Scientist: The target is acylphosphatase from Nitrosomonas: MKRISFYVTGNVQNVMFRQTFIRGAQKRKLKGGASNDTKYSNRVHCSLEGESAAIDEMISKLRTGKPINSWNAHVEVLHFYDYFTEISEHQVTTENVNQHHWSPNVEFYL

The starting antibody Fv, with heavy (HC) and light (LC) chains each numbered sequentially, is: VH: EVQLLESGGGLVQPGGSLRLSCAASGFTFSKYSMAWVRQAPGKGLEWVSLLSYDEGLKYYADSVKGRFTISRDNSKNTLFLQMNRLRVEDTAVYFCVRALKDSYRSFGLWGRGTLVTVSS VL: DIQMTQSPSTLSASVGDRVTMTCRASQTVYFELAWYQQKPGKAPKLLIYQISKLQSGIPSRFSGSGSGTEFTLTISSLQPDDVATYYCQQGFRRITFGLGTKVEIK

Computed backbone of the complex, before any changes:
């Protein structure tokens, strides 16, 4: 059981990245959180908590740089933090994702 | 020419202080994370501290936390390491290093190093 | 901290030999694994980062591989210029170097 925080850069704001990330975490039975950076529009802060193999696999898919949804969200760089940002501190989480309204025309590939 | 040049090393007694400087040239200093790595004579490499490019994230090895302070002045293209309460085990060559943009924990550019000797 | 164990501590080989050395982490470091070369009296030089990415200007005879906790640096054909100490380094949790592998020519 692991807890990890990192940030990603790339095409990751205003392209349904946070929602795609959280749905990817839910699919893997992980707890997750994602927050847009307020200073850098190409940056999102992420946390994952759960089974180590599921976390490793999800990070591997993010690092491919391939689109993770039909809006062409993708990661260019991934940087680990030395600290863990608690899931509840994030803007979008596996707990609150259903309190948001999703676009019905987004396909998730993560 | 891209380079890093350390200065400020020297001989100091235990309990003393030194301030290391690293002059950067040939690149956009403010866009790179920077670090200090040291090497005791005849020994391996030991990471000391890392400073993210925005100065908001500072990291220290446990062996120096509370005694050393990393900082930068982007207007002068200079990285600093303030070393207080120095101990004999801090004796080493101190390298200024620049991280890669796509891997900020990997160090692609190294200075020549500056020797710090802590001895009675 | 994540402990990095390098083996062997010293390696002797002939010019032209294929040389491998290993680095083991006490826990997974994901992709944050780098290799450095250091010659006596000189600063270290980055060879490989993120397990297998060759740094610009490094000869293609150097390669890196591995995953999770076990990693290998390979020199496909040892040259006299490769006499040095080689360090692995993780960057997942803080930063930790191995103790080094010294490569010598027979």
């Amino acid at each position: 059981m692991k807890r990890i925080s990192f940030y990603v850069t790339g095409n990751v704001q205003n392209v349904m990245f946070r929602q795609t990330f959280i749905r990817g975490a839910q699919k893997r039975k992980l707890k997750g959180g994602a927050s847009n950076d307020t200073k850098y529009s190409n940056r999102v802060h992420c946390s994952l908590e759960g089974e180590s193999a599921a976390i490793d696999e999800m990070i591997s898919k993010l690092r491919t740089g391939k689109p993770i949804n039909s809006w062409n969200a993708h990661v260019e760089v991934l940087h680990f933090y030395d600290y863990f940002t608690e899931i509840s501190e994030h803007q979008v989480t596996t707990e609150n994702v259903n309190q948001h309204h999703w676009s019905p025309n987004v396909e998730f590939y993560l | 020419e891209v380079q890093l040049l350390e200065s400020g090393g020297g001989l100091v007694q235990p309990g003393g202080s030194l301030r290391l400087s690293c002059a950067a040239s040939g690149f956009t200093f403010s866009k790179y994370s920077m670090a200090w790595v040291r090497q005791a004579p005849g020994k391996g490499l030991e990471w000391v501290s890392l400073l993210s490019y925005d100065e908001g994230l500072k990291y220290y090895a446990d062996s120096v936390k509370g005694r050393f302070t990393i900082s930068r002045d982007n207007s002068k293209n200079t990285l600093f390491l303030q070393m207080n309460r120095l101990r004999v085990e801090d004796t080493a060559v101190y390298f200024c290093v620049r991280a890669l943009k796509d891997s900020y924990r990997s160090f692609g550019l190294w200075g020549r190093g500056t020797l710090v000797t802590v001895s009675s | 901290d994540i402990q990095m164990t390098q083996s062997p501590s010293t390696l002797s080989a002939s010019v032209g030999d294929r040389v491998t050395m290993t680095c083991r982490a006490s826990q997974t470091v994901y992709f944050e694994l780098a290799w450095y070369q250091q010659k006596p009296g000189k600063a270290p030089k980055l060879l490989i980062y993120q397990i297998s990415k060759l740094q610009s200007g490094i000869p293609s005879r150097f390669s890196g591989s591995g995953s999770g906790t076990e990693f290998t640096l390979t020199i496909s054909s040892l040259q006299p210029d490769d006499v040095a100490t080689y360090y692995c380094q993780q960057g997942f949790r803080r930063i930790t170097f191995g103790l080094g592998t010294k490569v010598e020519i027979k």

All structures and outcomes here are computed predictions, not assay measurements.

The first mutant is HC p.Tyr104Met/p.Arg105Lys with LC p.Glu32Val. HC Tyr104 lies against target His79 and hydrogen-bonds to Phe80's backbone, HC Arg105 salt-bridges target Asp82, and LC Glu32 touches Phe80. Is it an improvement?

Colleague: Yes, a predicted improvement, and it becomes the parent sequence. Met104 gives up the hydrogen bond but keeps His79, while Lys105 keeps the salt bridge and adds His79. Val32 plausibly suits Phe80's greasy ring better than a charge does, though no edit is isolated.

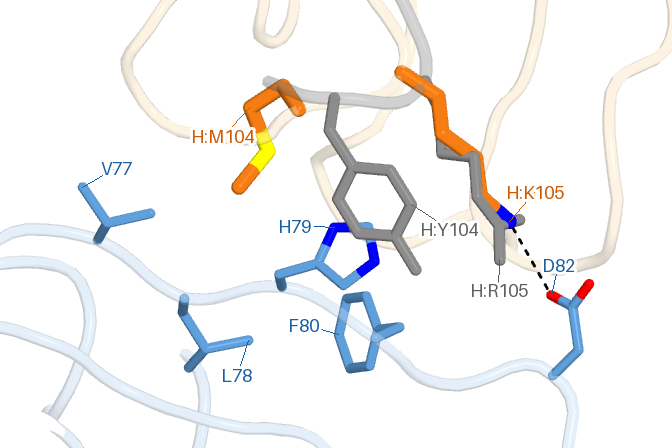
HC p.Tyr104Met/p.Arg105Lys near target His79, Phe80 and Asp82, with old side chains gray, new ones orange and target residues blue. Dashes in these pictures mark polar contacts in a single prediction; a bond that most other predictions lack is treated as absent in the text.

Scientist: HC p.Lys58Thr changes a CDR-H2 residue without lasting target contact. Does it gain or lose affinity?

Colleague: Neither; predicted affinity is about conserved, so the parent sequence stays. Thr58 makes no steady contact either, and HC Glu55 now sits near the similarly charged target Asp37.

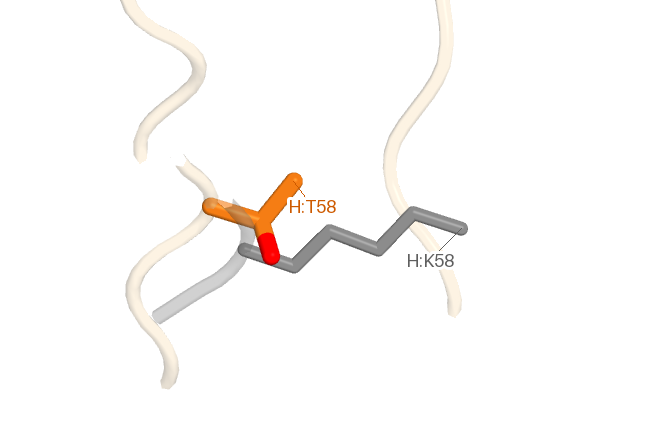
HC p.Lys58Thr, with no target residue close enough to draw.

Scientist: Next is HC p.Met104Trp with LC p.Thr28Asp/p.Val32Leu/p.Lys53Ile. Met104 touches target His79, Thr28 grazes Lys2, Val32 meets Phe80, and Lys53 sits near the positive Arg63. An upgrade?

Colleague: No, a large predicted downgrade, with no reliable placement on the target. The bulkier Trp104 and Leu32 may crowd His79 and Phe80, but the blame can't be assigned.

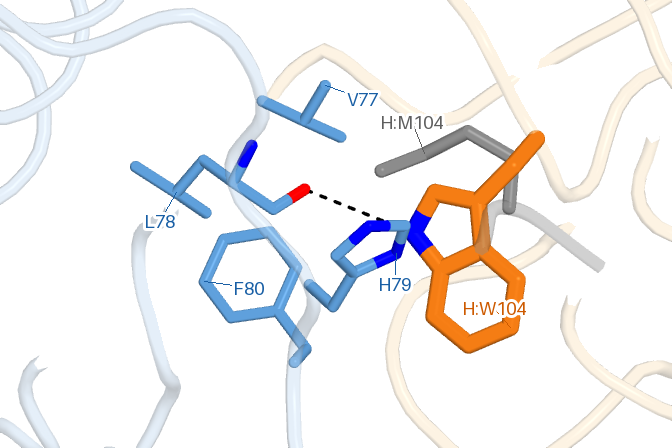
HC p.Met104Trp beside target His79 and Phe80.

Scientist: Does HC p.Ser103Gly/p.Lys105Arg with LC p.Arg93Met improve on the parent sequence? Ser103 brushes target His79, Lys105 engages His79 and Asp82, and Arg93 rests against Asp82.

Colleague: No, it's predicted to be a big step backward, without a trustworthy pose. Glycine may loosen CDR-H3, and methionine offers Asp82 no polar partner. Arg105 bridges to Asp82 in the starting design, so it seems an unlikely sole cause.

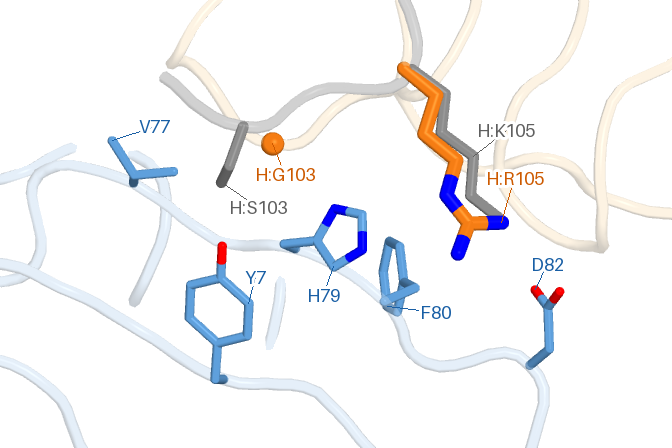
HC p.Ser103Gly/p.Lys105Arg overlaid on the earlier pose, near target His79 and Asp82.

Scientist: What happens to affinity with HC p.Met104Thr and LC p.Phe92Val/p.Arg93Ile? Met104 contacts target His79, Phe92 covers Ile4 and Phe80, and Arg93 contacts Asp82.

Colleague: Predicted affinity falls sharply, and the binding mode becomes uncertain. Short, branched side chains may not reach as far, with Val92 possibly leaving the hydrophobic patch exposed.

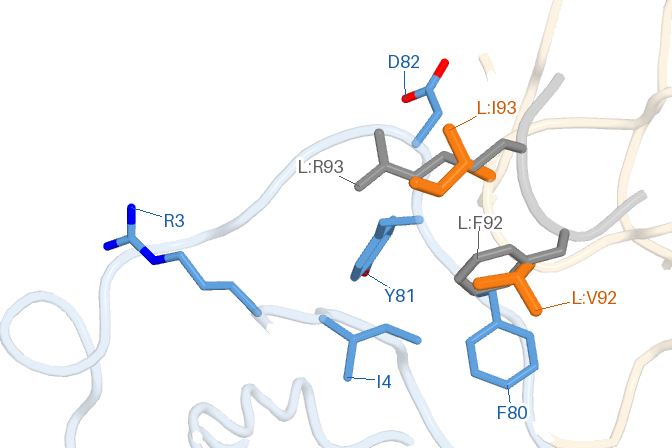
LC p.Phe92Val/p.Arg93Ile near target Ile4, Phe80 and Asp82.

Scientist: Is LC p.Tyr30Phe/p.Ser52Asn/p.Arg93Gln/p.Arg94Gly an upgrade? Tyr30 touches target Phe80 and hydrogen-bonds to Lys2 and Asp56. Ser52 has no steady partner, Arg93 touches Asp82, and Arg94's backbone hydrogen-bonds to Asp82.

Colleague: Yes, a predicted upgrade, and the new parent sequence. Phe30 nestles against target Ile4, Ile55, Asp56 and Phe80, suggesting that losing the hydroxyl lets the ring settle among hydrophobic residues. Gln93 hydrogen-bonds to target Tyr81's backbone, Gly94 keeps the backbone bond, and Asn52 stays uninvolved. LC Gln27 also gains a hydrogen bond to target Lys2. The credit belongs to the set.

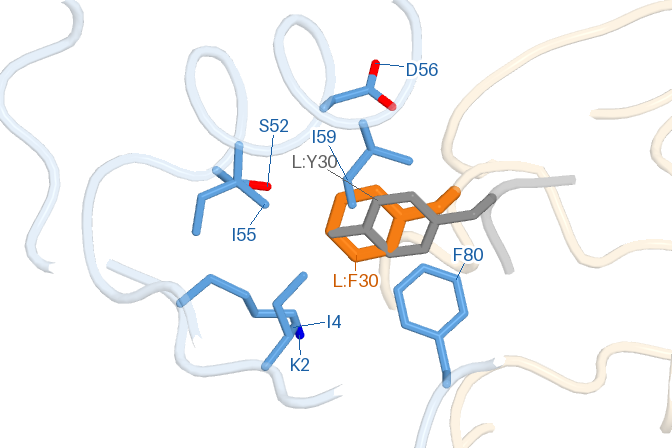
LC p.Tyr30Phe among target Ile4, Ile55, Asp56 and Phe80.

Scientist: LC p.Phe30Leu/p.Phe92Leu/p.Gly94Ser replaces two rings that touch target Ile4 and Phe80, plus the glycine bonded to Asp82. Is that an improvement?

Colleague: No, a predicted step backward, in a different pose. Leu30 meets target Ser35 and His45, Leu92 touches and backbone-bonds to Thr85, and Ser94 meets Tyr83. The flat rings may be what holds the original site.

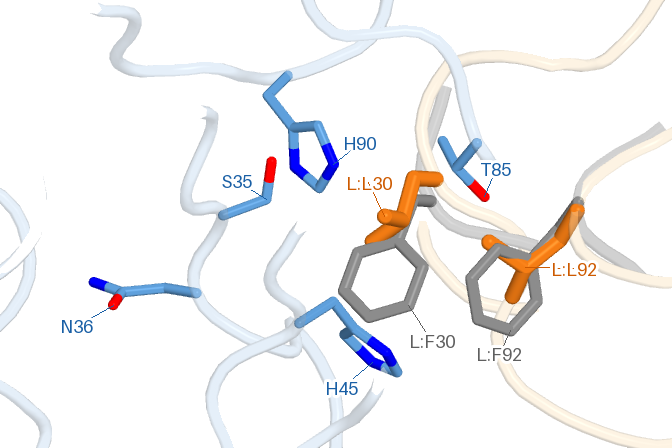
LC p.Phe30Leu/p.Phe92Leu, with the old binder overlaid on the new pose near target Ser35, His45 and Thr85.

Scientist: HC p.Gly56Glu adds a side chain where CDR-H2 has no persistent contact. Does affinity rise or fall?

Colleague: It gains predicted affinity and becomes the parent sequence. Glu56 forms a salt bridge with target Lys39, and HC Asp54 picks up a hydrogen bond to Tyr40. Pairing an acid with that loop lysine is the likely benefit.

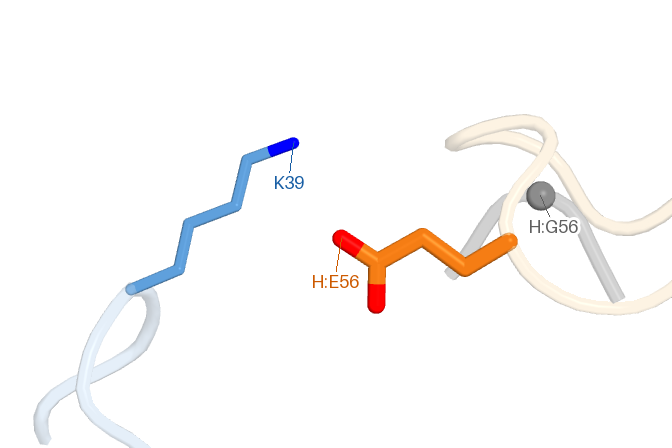
HC p.Gly56Glu beside target Lys39.

Scientist: HC Tyr59, also in CDR-H2, leans on target Asp82. Is HC p.Tyr59Asp an upgrade?

Colleague: No, a severe predicted downgrade, with no dependable pose. It removes a broad ring and puts a negative charge by Asp82, so lost packing and repulsion probably combine.

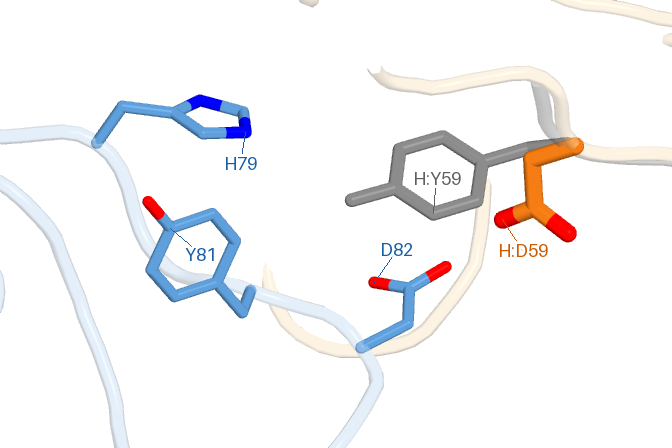
HC p.Tyr59Asp overlaid on the earlier pose, near target Tyr81 and Asp82.

Scientist: Consider HC p.Asp102Trp with LC p.Phe30Leu/p.Phe31Asp. Asp102 skims target Val77, Phe30 sits in the Ile4, Ile55 and Phe80 patch, and Phe31 touches Ile59, Arg63, Leu78 and Phe80. Any improvement?

Colleague: No, a major predicted setback, with no convincing docking. Asp31 would put a charge against a largely hydrophobic surface, which could outweigh any attraction to Arg63. The other edits may contribute too.

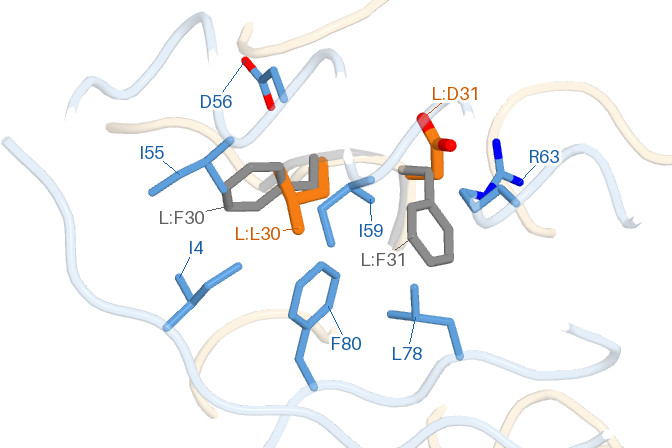
LC p.Phe30Leu/p.Phe31Asp overlaid on the earlier pose, near target Ile4, Ile59, Arg63, Leu78 and Phe80.

Scientist: Does HC p.Leu57Gln with LC p.Phe30Tyr/p.Phe92Tyr gain or lose affinity? Leu57 rests on target Tyr81, and both phenylalanines contact Ile4 and Phe80.

Colleague: It loses predicted affinity. Gln57 keeps Tyr81 and hydrogen-bonds to target His79, and Tyr30 bonds to Lys2 and Asp56. But both tyrosines lose Ile4, and Tyr30 loses Ile55. LC Phe31 also leaves target Ile59, and HC Asp54 drops its bond to Tyr40. The new polar contacts apparently don't repay those losses.

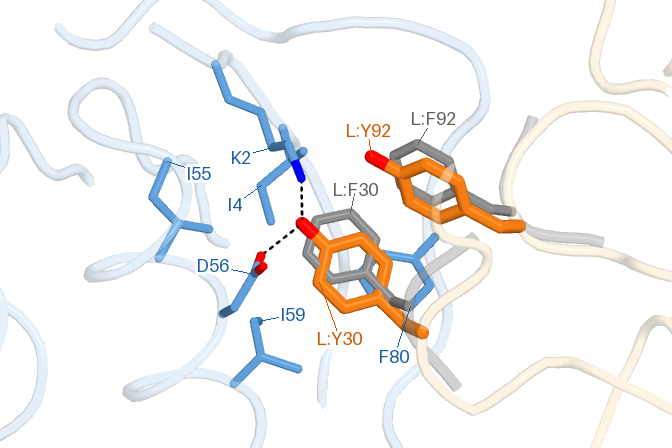
LC p.Phe30Tyr/p.Phe92Tyr near target Lys2, Ile4, Asp56 and Phe80.

Scientist: HC p.Asp102Asn neutralizes the CDR-H3 residue that skims target Val77. An upgrade?

Colleague: No, more of a predicted sidegrade, so the parent sequence stays. The pose changes, with Asn102 making a backbone hydrogen bond to target Ser88. The contacts don't explain the tie.

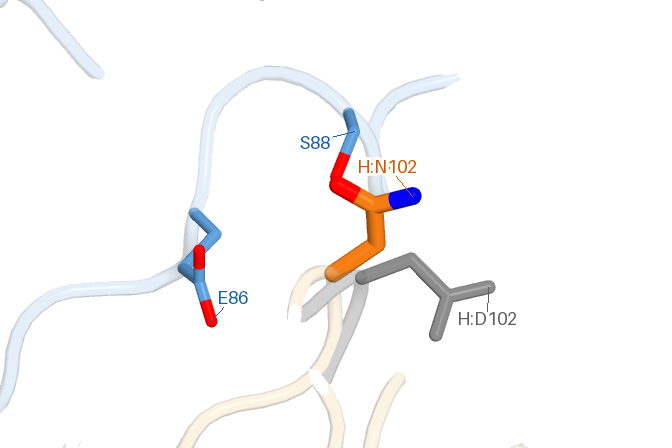
HC p.Asp102Asn, with the old binder overlaid on the new pose near target Glu86 and Ser88.

Scientist: HC Tyr53 in CDR-H2 hydrogen-bonds to target Arg43. Is HC p.Tyr53Arg an improvement?

Colleague: No, it's predicted to be far worse, and no pose is reliable. Arginine would face another positive charge and cannot accept Arg43's hydrogen bond as a tyrosine hydroxyl can, which probably explains it.

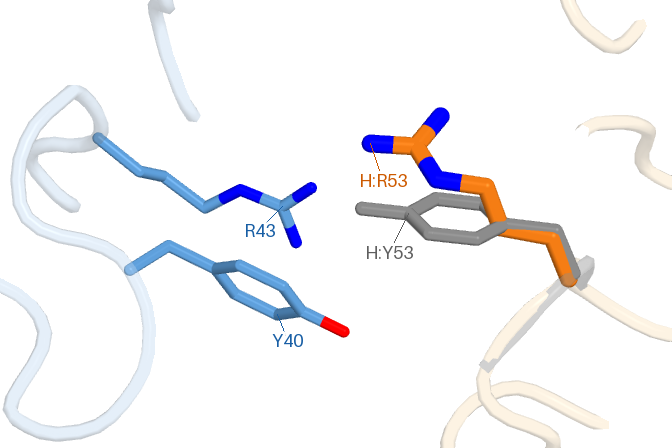
HC p.Tyr53Arg overlaid on the earlier pose, near target Tyr40 and Arg43.

Scientist: HC p.Lys58Thr comes up again, on the current parent sequence, where Lys58 still lacks a steady contact. What does affinity do?

Colleague: It gains predicted affinity, and the edit is carried forward. Thr58 remains uninvolved, but LC Thr28 now touches target Lys2 and LC Phe30 reaches Ile59, while HC Asp54 loses a salt bridge with Arg43. The effect looks indirect and, given the earlier tie, may depend on the surrounding sequence.

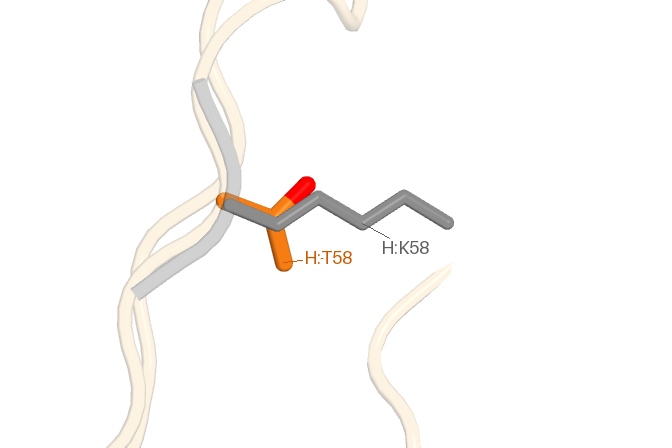
HC p.Lys58Thr, with no target residue within drawing range.

Scientist: LC Val32 in CDR-L1 sits against target Phe80. Is LC p.Val32Tyr an upgrade?

Colleague: No, a steep predicted downgrade, without a credible pose. There is probably no room for another ring beside Phe80.

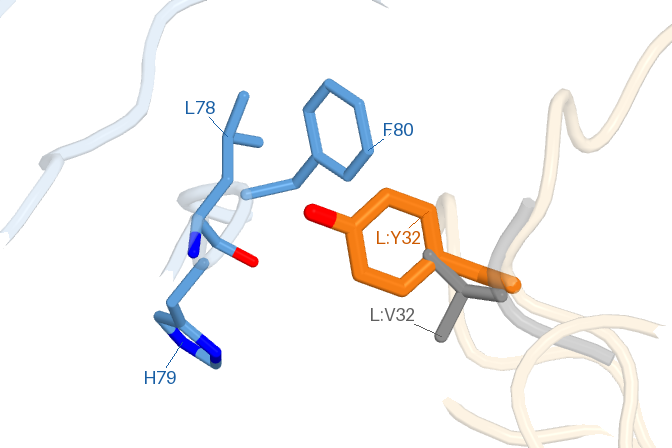
LC p.Val32Tyr overlaid on the earlier pose, near target Leu78, His79 and Phe80.

Scientist: Which design is best overall?

Colleague: The one carrying HC p.Gly56Glu/p.Lys58Thr/p.Tyr104Met/p.Arg105Lys and LC p.Tyr30Phe/p.Glu32Val/p.Ser52Asn/p.Arg93Gln/p.Arg94Gly. It is predicted to bind far better than the start, with a confidently modelled interface: VH: EVQLLESGGGLVQPGGSLRLSCAASGFTFSKYSMAWVRQAPGKGLEWVSLLSYDEELTYYADSVKGRFTISRDNSKNTLFLQMNRLRVEDTAVYFCVRALKDSMKSFGLWGRGTLVTVSS VL: DIQMTQSPSTLSASVGDRVTMTCRASQTVFFVLAWYQQKPGKAPKLLIYQINKLQSGIPSRFSGSGSGTEFTLTISSLQPDDVATYYCQQGFQGITFGLGTKVEIK

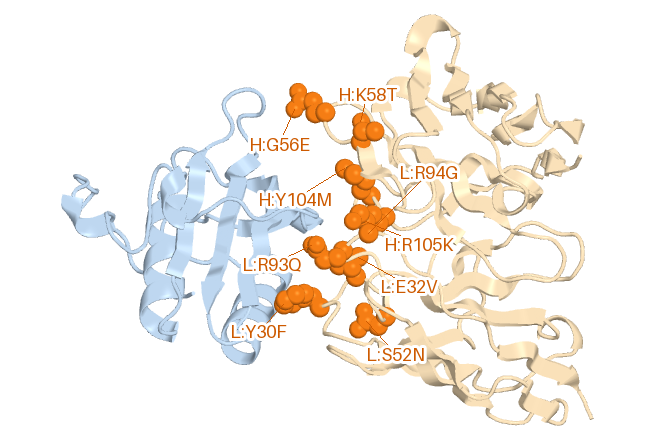
The whole final complex, with the target pale blue, the binder pale orange and side chains differing from the start as orange spheres.

Scientist: So what does this target want from a binder?

Colleague: The predictions favor covering its hydrophobic patch of Ile4, Ile55, Ile59, Leu78 and Phe80 with phenylalanines at LC 30, 31 and 92, beside a compact valine at LC 32. Target His79 suits a flexible methionine at HC 104. Target Asp82 is met by lysine at HC 105, tyrosine at HC 59 and the backbone of LC 94, while glutamine at LC 93 bonds to target Tyr81's backbone. Several of these preferences rest on combined edits.

Single edits give firmer support for an acid at HC 56 facing target Lys39, for keeping the tyrosines at HC 53 and 59, and, in the later background, for threonine at HC 58. The predictions argue against an acid at HC 59 by target Asp82, a positive charge at HC 53 by target Arg43, a bulky ring at LC 32, and smaller or more polar replacements for the LC phenylalanines.